# Antibody mutations at the surface of a DUF2007 protein

The target is a bacterial DUF2007 domain-containing protein: MKKNRTVKVYTAKDQFEANLIKGLLESEGIPCNLVTQVPHSVYPFTVDGLAEVQIMVREEDADRAREIIESKEGEKNNQL

The starting antibody Fv, its heavy (HC) and light (LC) chains each numbered sequentially: VH: QVQLLESGAELARPGASVKLSCKASGYTFTDYLMQWVRQRPGQGLEWIGAIDPRNGQTRYSQKFKGKATLTADTSSSTASMQLSSLASEDSAVYYCARYDGALDYWGQGTSVTVSS VL: DIQMTQSPSSLSASLGGKVTITCKANQDLFKLLAWYQHKPGKGPRLLIYYANRLRSGISSRFSGSGSGRDYSFSISNLEPEDAATYYCLQTVSTPLTFGGGTKLEIK

All structures and binding effects here are computed predictions, and none has been measured.

## Target Phe16 and its helix

Step 1. HC Ala50 rests against target Phe16, while LC Gln27 has no steady contact. If I order HC A50F with LC Q27H, should I expect better or worse binding than from the starting design, the current parent?

Prediction: Worse; binding drops sharply. The variant cannot be placed reliably on the target. A phenylalanine ring probably crowds the space that alanine leaves for target Phe16.

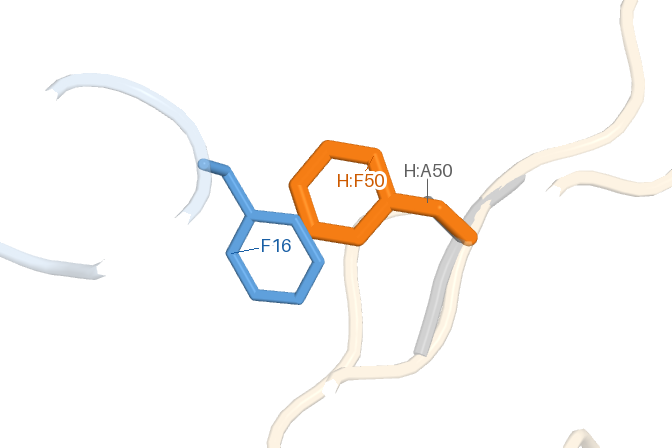
HC A50F is overlaid on the parent's pose, with the old side chain gray, the new one orange and target Phe16 blue. The close-ups each come from a single predicted structure, whose polar contacts are dashed; the text follows the consensus of the predictions, so the two can differ.

Step 2. LC Leu32 touches target Gly23 and Leu24. LC Tyr50 lies over target Gly23, Glu26 and Ser27, hydrogen-bonding to the glutamate. Would LC L32Q/Y50F bind better or worse than the parent?

Prediction: Worse than the parent, with no dependable pose. Making a nonpolar contact polar, removing the tyrosine hydroxyl, or both could be responsible.

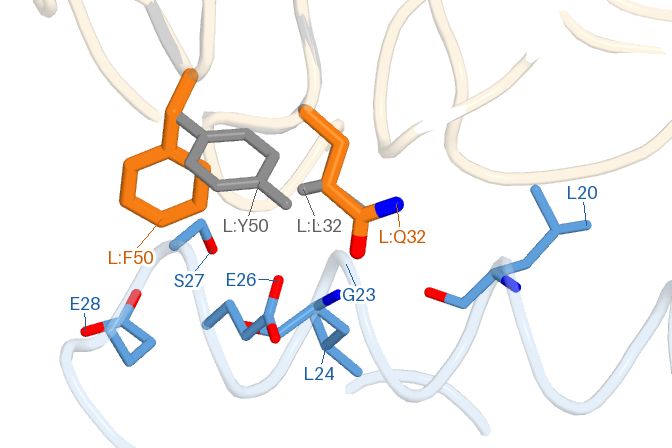
LC L32Q/Y50F is overlaid on the parent's pose beside target Gly23, Leu24, Glu26 and Ser27.

Step 3. HC Arg59 forms a salt bridge with target Asp14 and leans on Phe16, while LC Tyr50 bonds to target Glu26. Is HC R59S with LC Y50D a stronger binder?

Prediction: No, it is weaker, and its placement is uncertain. Serine cannot keep the salt bridge, and aspartate probably covers the helix poorly while bringing negative charge near target Glu26.

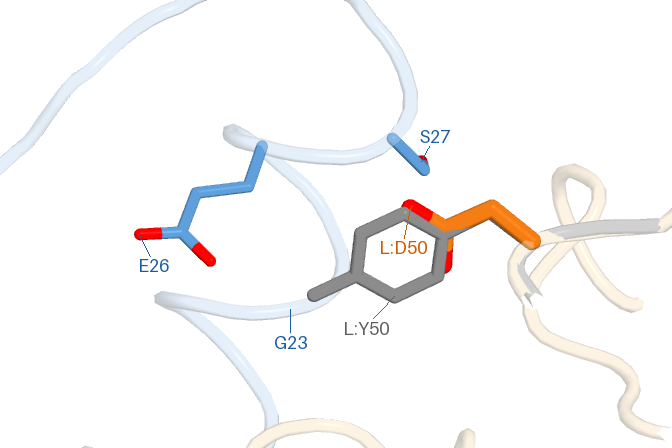
LC Y50D is overlaid on the parent's pose near target Gly23, Glu26 and Ser27.

Step 4. HC Leu33 sits against target Phe16 and Asn19, and HC Thr58 grazes that phenylalanine. Consider HC L33F/T58R. Does it raise, lower or preserve binding?

Prediction: It lowers binding greatly. No convincing pose emerges. Both replacements are larger, so crowding around target Phe16 is a plausible cause.

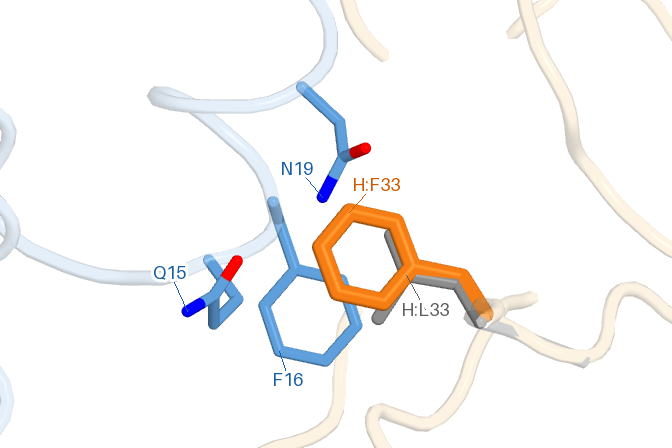
HC L33F is overlaid on the parent's pose by target Gln15, Phe16 and Asn19.

Step 5. HC Tyr99 contacts target Asn19, and LC Tyr50 covers the helix around target Glu26. Is HC Y99H with LC Y50E harmful or helpful?

Prediction: Very harmful, apparently, and the new contacts are unresolved. Trading the LC tyrosine's ring for an acid is again suspect, though the histidine's share is unknown.

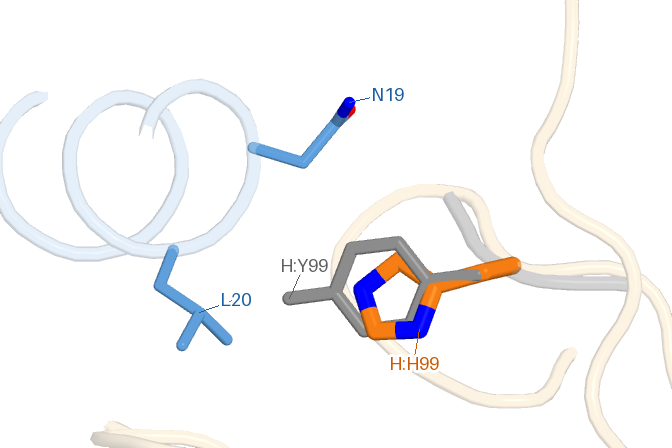
HC Y99H is overlaid on the parent's pose next to target Asn19 and Leu20.

## Contacts with target Leu24 and His40

Step 6. LC Phe30 nestles against target Leu24, Lys72 and Glu75, and LC Leu32 meets target Gly23 and Leu24. If I order LC F30P/L32F, should I expect better or worse binding?

Prediction: Much worse, without a trustworthy pose. Proline removes a broad aromatic surface and may bend the loop, while phenylalanine may fit poorly in the leucine's place.

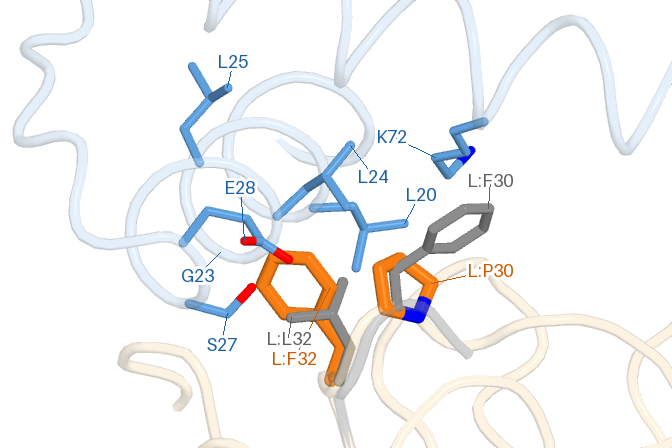
LC F30P/L32F is overlaid on the parent's pose among target Leu20, Gly23, Leu24 and Lys72.

Step 7. HC Leu33 touches target Phe16 and Asn19, and HC Asn55 touches target His40. Would HC L33A/N55G bind better or worse than the parent?

Prediction: Far worse, with no settled position on the target. Alanine may leave a gap, and glycine may loosen its loop. Together with step 4, this suggests that HC position 33 suits a medium-sized side chain, although neither step isolates it.

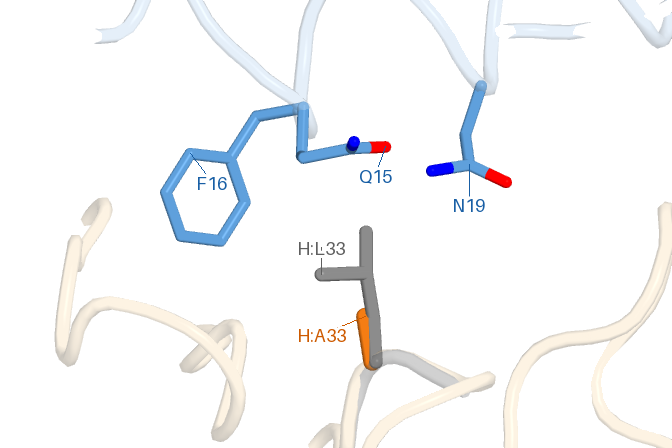
HC L33A is overlaid on the parent's pose facing target Gln15, Phe16 and Asn19.

## CDR-H3 and the rim

Step 8. Neither HC Gly101 nor LC Lys31 touches the target consistently. Is HC G101N with LC K31R a stronger binder?

Prediction: Yes, stronger, and it becomes the parent. HC Asn101 hydrogen-bonds to target Lys22, and LC Arg31 brushes target Ser27. Hydrogen bonds disappear between LC Tyr50 and target Glu26, and between LC Arg53 and the backbone of target Ser27. Engaging previously idle positions may outweigh those losses, but neither mutation can be credited alone.

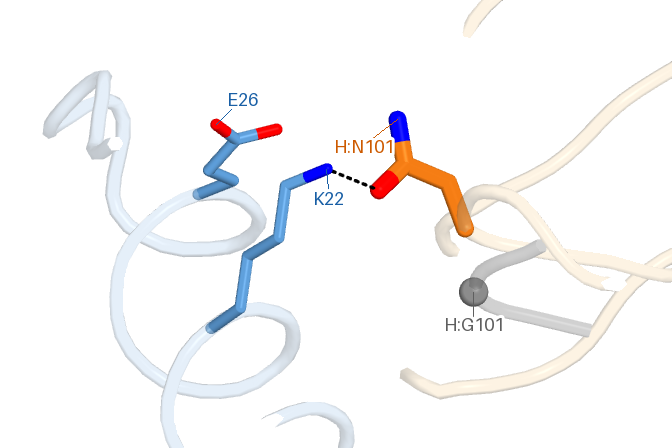
HC G101N is shown with target Lys22 and Glu26.

Step 9. HC Arg54 lies against target His40, and HC Tyr99 against target Asn19. Consider HC R54Y/Y99Q. Does it raise, lower or preserve binding?

Prediction: It raises binding, and both mutations carry forward. HC Tyr54 lightly touches target Thr36, Val38 and Leu50, while HC Gln99 just reaches target Asn19. The hydrogen bond from HC Asn101 moves from target Lys22 to the backbone of target Asn19. LC Tyr50 regains its bond to target Glu26, and LC Thr94 meets target Phe16. The new ring may suit its largely nonpolar neighbors, and changes on both chains suggest that the antibody settles a little differently.

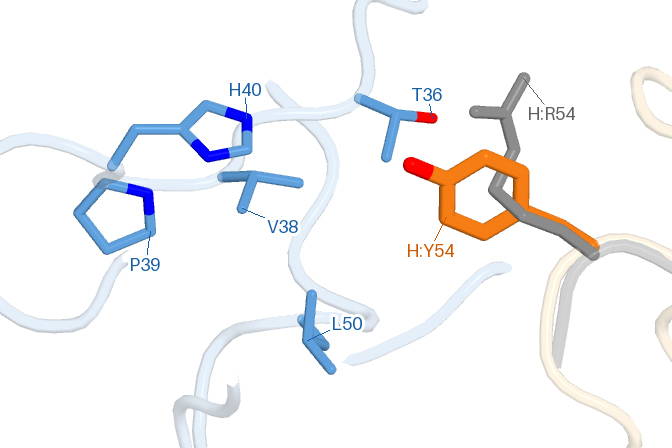
HC R54Y is shown with target Thr36, Val38, His40 and Leu50.

## CDR-L2 and target Glu26

Step 10. HC Arg59 pairs with target Asp14 and contacts Phe16, but lies near the like-charged target Lys13. LC Arg53 hydrogen-bonds to the backbone of target Glu26. Is HC R59M with LC R53V harmful or helpful?

Prediction: Severely harmful, apparently, leaving no reliable pose. Losing the salt bridge probably costs more than relieving the repulsion gains, and valine may add its own penalty.

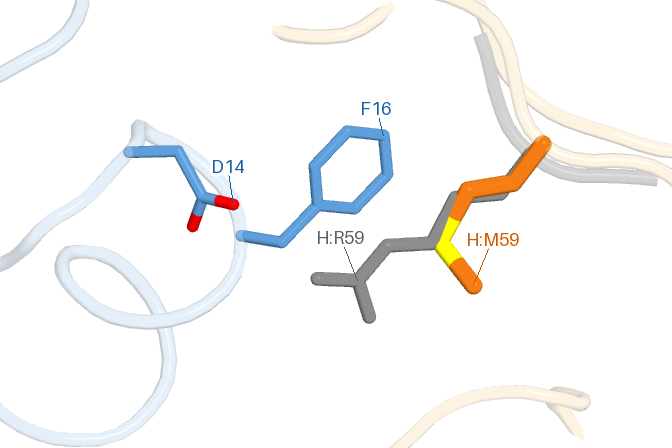
HC R59M is overlaid on the parent's pose beside target Asp14 and Phe16.

Step 11. LC Gln27 now skims target Gln79, while LC Tyr50 still covers target Gly23, Glu26 and Ser27. If I order LC Q27E/Y50R, should I expect better or worse binding?

Prediction: Worse; binding falls steeply, and the pose is uncertain. Arginine could in principle pair with target Glu26, so the tyrosine's shape may matter more here than complementary charge.

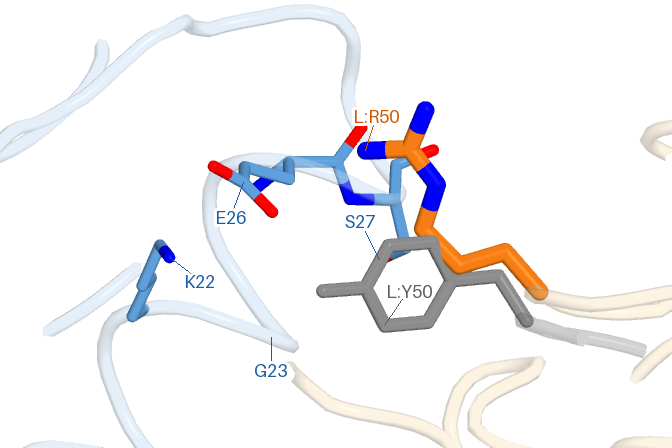
LC Y50R is shown with target Lys22, Gly23, Glu26 and Ser27.

Step 12. LC Arg53 bonds to the backbone of target Glu26, and LC Thr91 makes no lasting contact. Would LC R53K/T91I bind better or worse than the parent?

Prediction: Better, making this the new parent. Neither new side chain touches the target steadily. HC Arg59 is no longer close to target Lys13, but HC Asn101 loses its bond to target Asn19, and LC Leu32 its packing against target Leu24. Reduced repulsion may help, though the contacts do not really explain the gain.

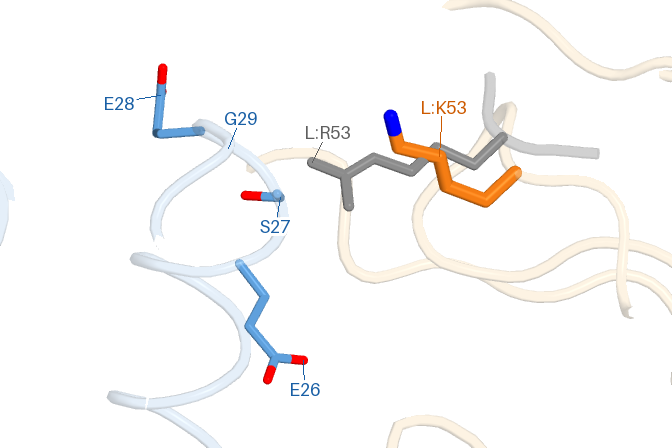
LC R53K is shown with target Glu26, Ser27, Glu28 and Gly29.

## CDR-H2 and target Asp14 to Phe16

Step 13. HC Asp52 makes glancing contact with target Gln15, as LC Val92 does with target Leu20. Is HC D52N with LC V92G a stronger binder?

Prediction: No, it is weaker. Both light contacts persist, but the backbone hydrogen bond between LC Asp28 and target Gln79 is lost, along with the packing of LC Thr94 against target Phe16. Glycine may make CDR-L3 too flexible, and removing the aspartate's charge may also matter.

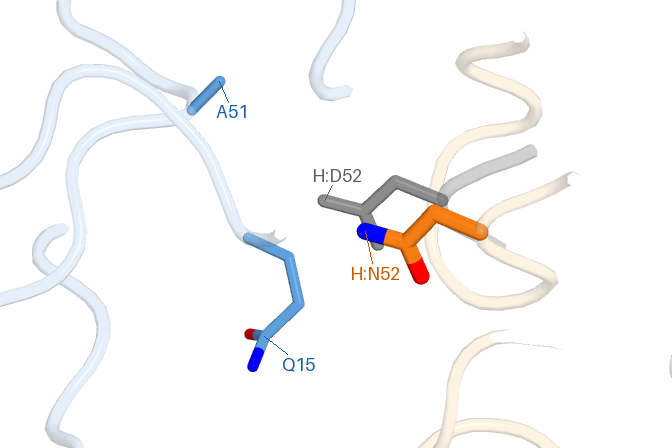
HC D52N is shown with target Gln15 and Ala51.

Step 14. HC Asp52 and HC Gln99 only graze target Gln15 and Asn19, respectively. Consider HC D52N/Q99Y, which restores the original tyrosine. Does it raise, lower or preserve binding?

Prediction: It lowers binding. HC Asn52 still grazes target Gln15, HC Tyr99 packs against target Asn19, and LC Leu32 recovers target Leu24. However, HC Tyr54 loses its packing against target Thr36, and LC Asp28 its bond to target Gln79. HC D52N, shared with step 13, is a suspect but is never tried alone.

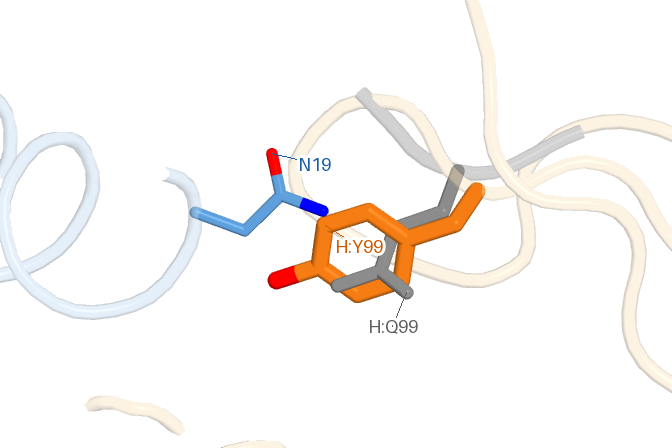
HC Q99Y is shown with target Asn19.

Step 15. HC Arg59 holds target Asp14 and Phe16, and LC Tyr50 spans target Gly23, Glu26 and Ser27. Is HC R59L with LC Y50L harmful or helpful?

Prediction: Very harmful, apparently, and no credible pose results. Leucine supplies neither a charge nor a flat ring with a hydroxyl, so nonpolar bulk seems insufficient at one or both sites.

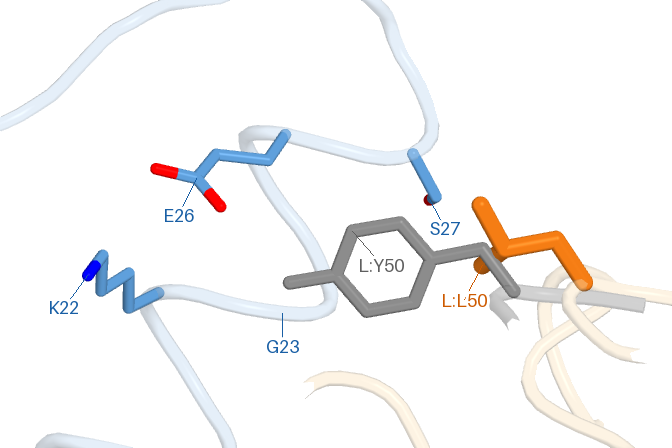
LC Y50L is shown with target Lys22, Gly23, Glu26 and Ser27.

## The whole interface

The best design comes from step 12 and carries HC R54Y/Y99Q/G101N with LC K31R/R53K/T91I. It is predicted to bind far better than the start, with moderate confidence in its modelled interface.

Its sequence is: VH: QVQLLESGAELARPGASVKLSCKASGYTFTDYLMQWVRQRPGQGLEWIGAIDPYNGQTRYSQKFKGKATLTADTSSSTASMQLSSLASEDSAVYYCARQDNALDYWGQGTSVTVSS VL: DIQMTQSPSSLSASLGGKVTITCKANQDLFRLLAWYQHKPGKGPRLLIYYANKLRSGISSRFSGSGSGRDYSFSISNLEPEDAATYYCLQIVSTPLTFGGGTKLEIK

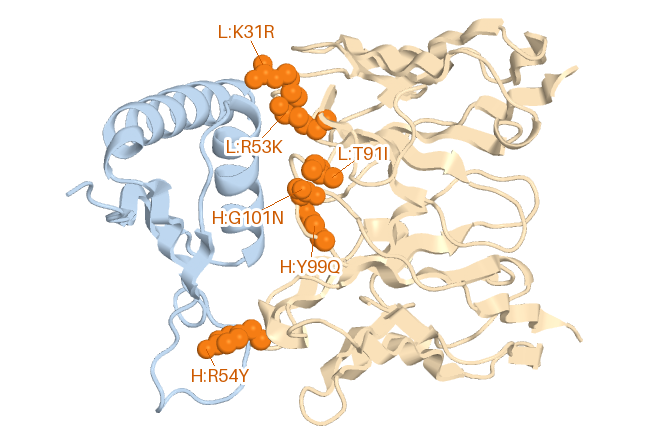
The final complex shows the target in pale blue and the binder in pale orange, with mutated side chains as orange spheres.

The predictions favor a close fit around target Phe16, built from small HC Ala50, medium-sized nonpolar HC Leu33, and the flanking HC Gln57, HC Arg59 and LC Thr94. Target Asp14 takes a hydrogen bond from that glutamine and a salt bridge from the arginine.

Farther along the helix, they favor aromatic rings: LC Tyr50 over target Gly23, Glu26 and Ser27, and LC Phe30 against target Leu24, Lys72 and Glu75. LC Leu32 adds nonpolar cover for target Gly23. In the final model, salt bridges also join HC Asp100 to target Lys22 and LC Arg31 to target Glu28, while HC Tyr54 rests on target Thr36.

Because every step pairs mutations, single-residue lessons remain inferences. The predictions argue against resizing HC Leu33, enlarging HC Ala50, neutralizing HC Arg59 or HC Asp52, and replacing LC Phe30, Leu32 or Tyr50. They favor keeping these residues and varying the positions around them.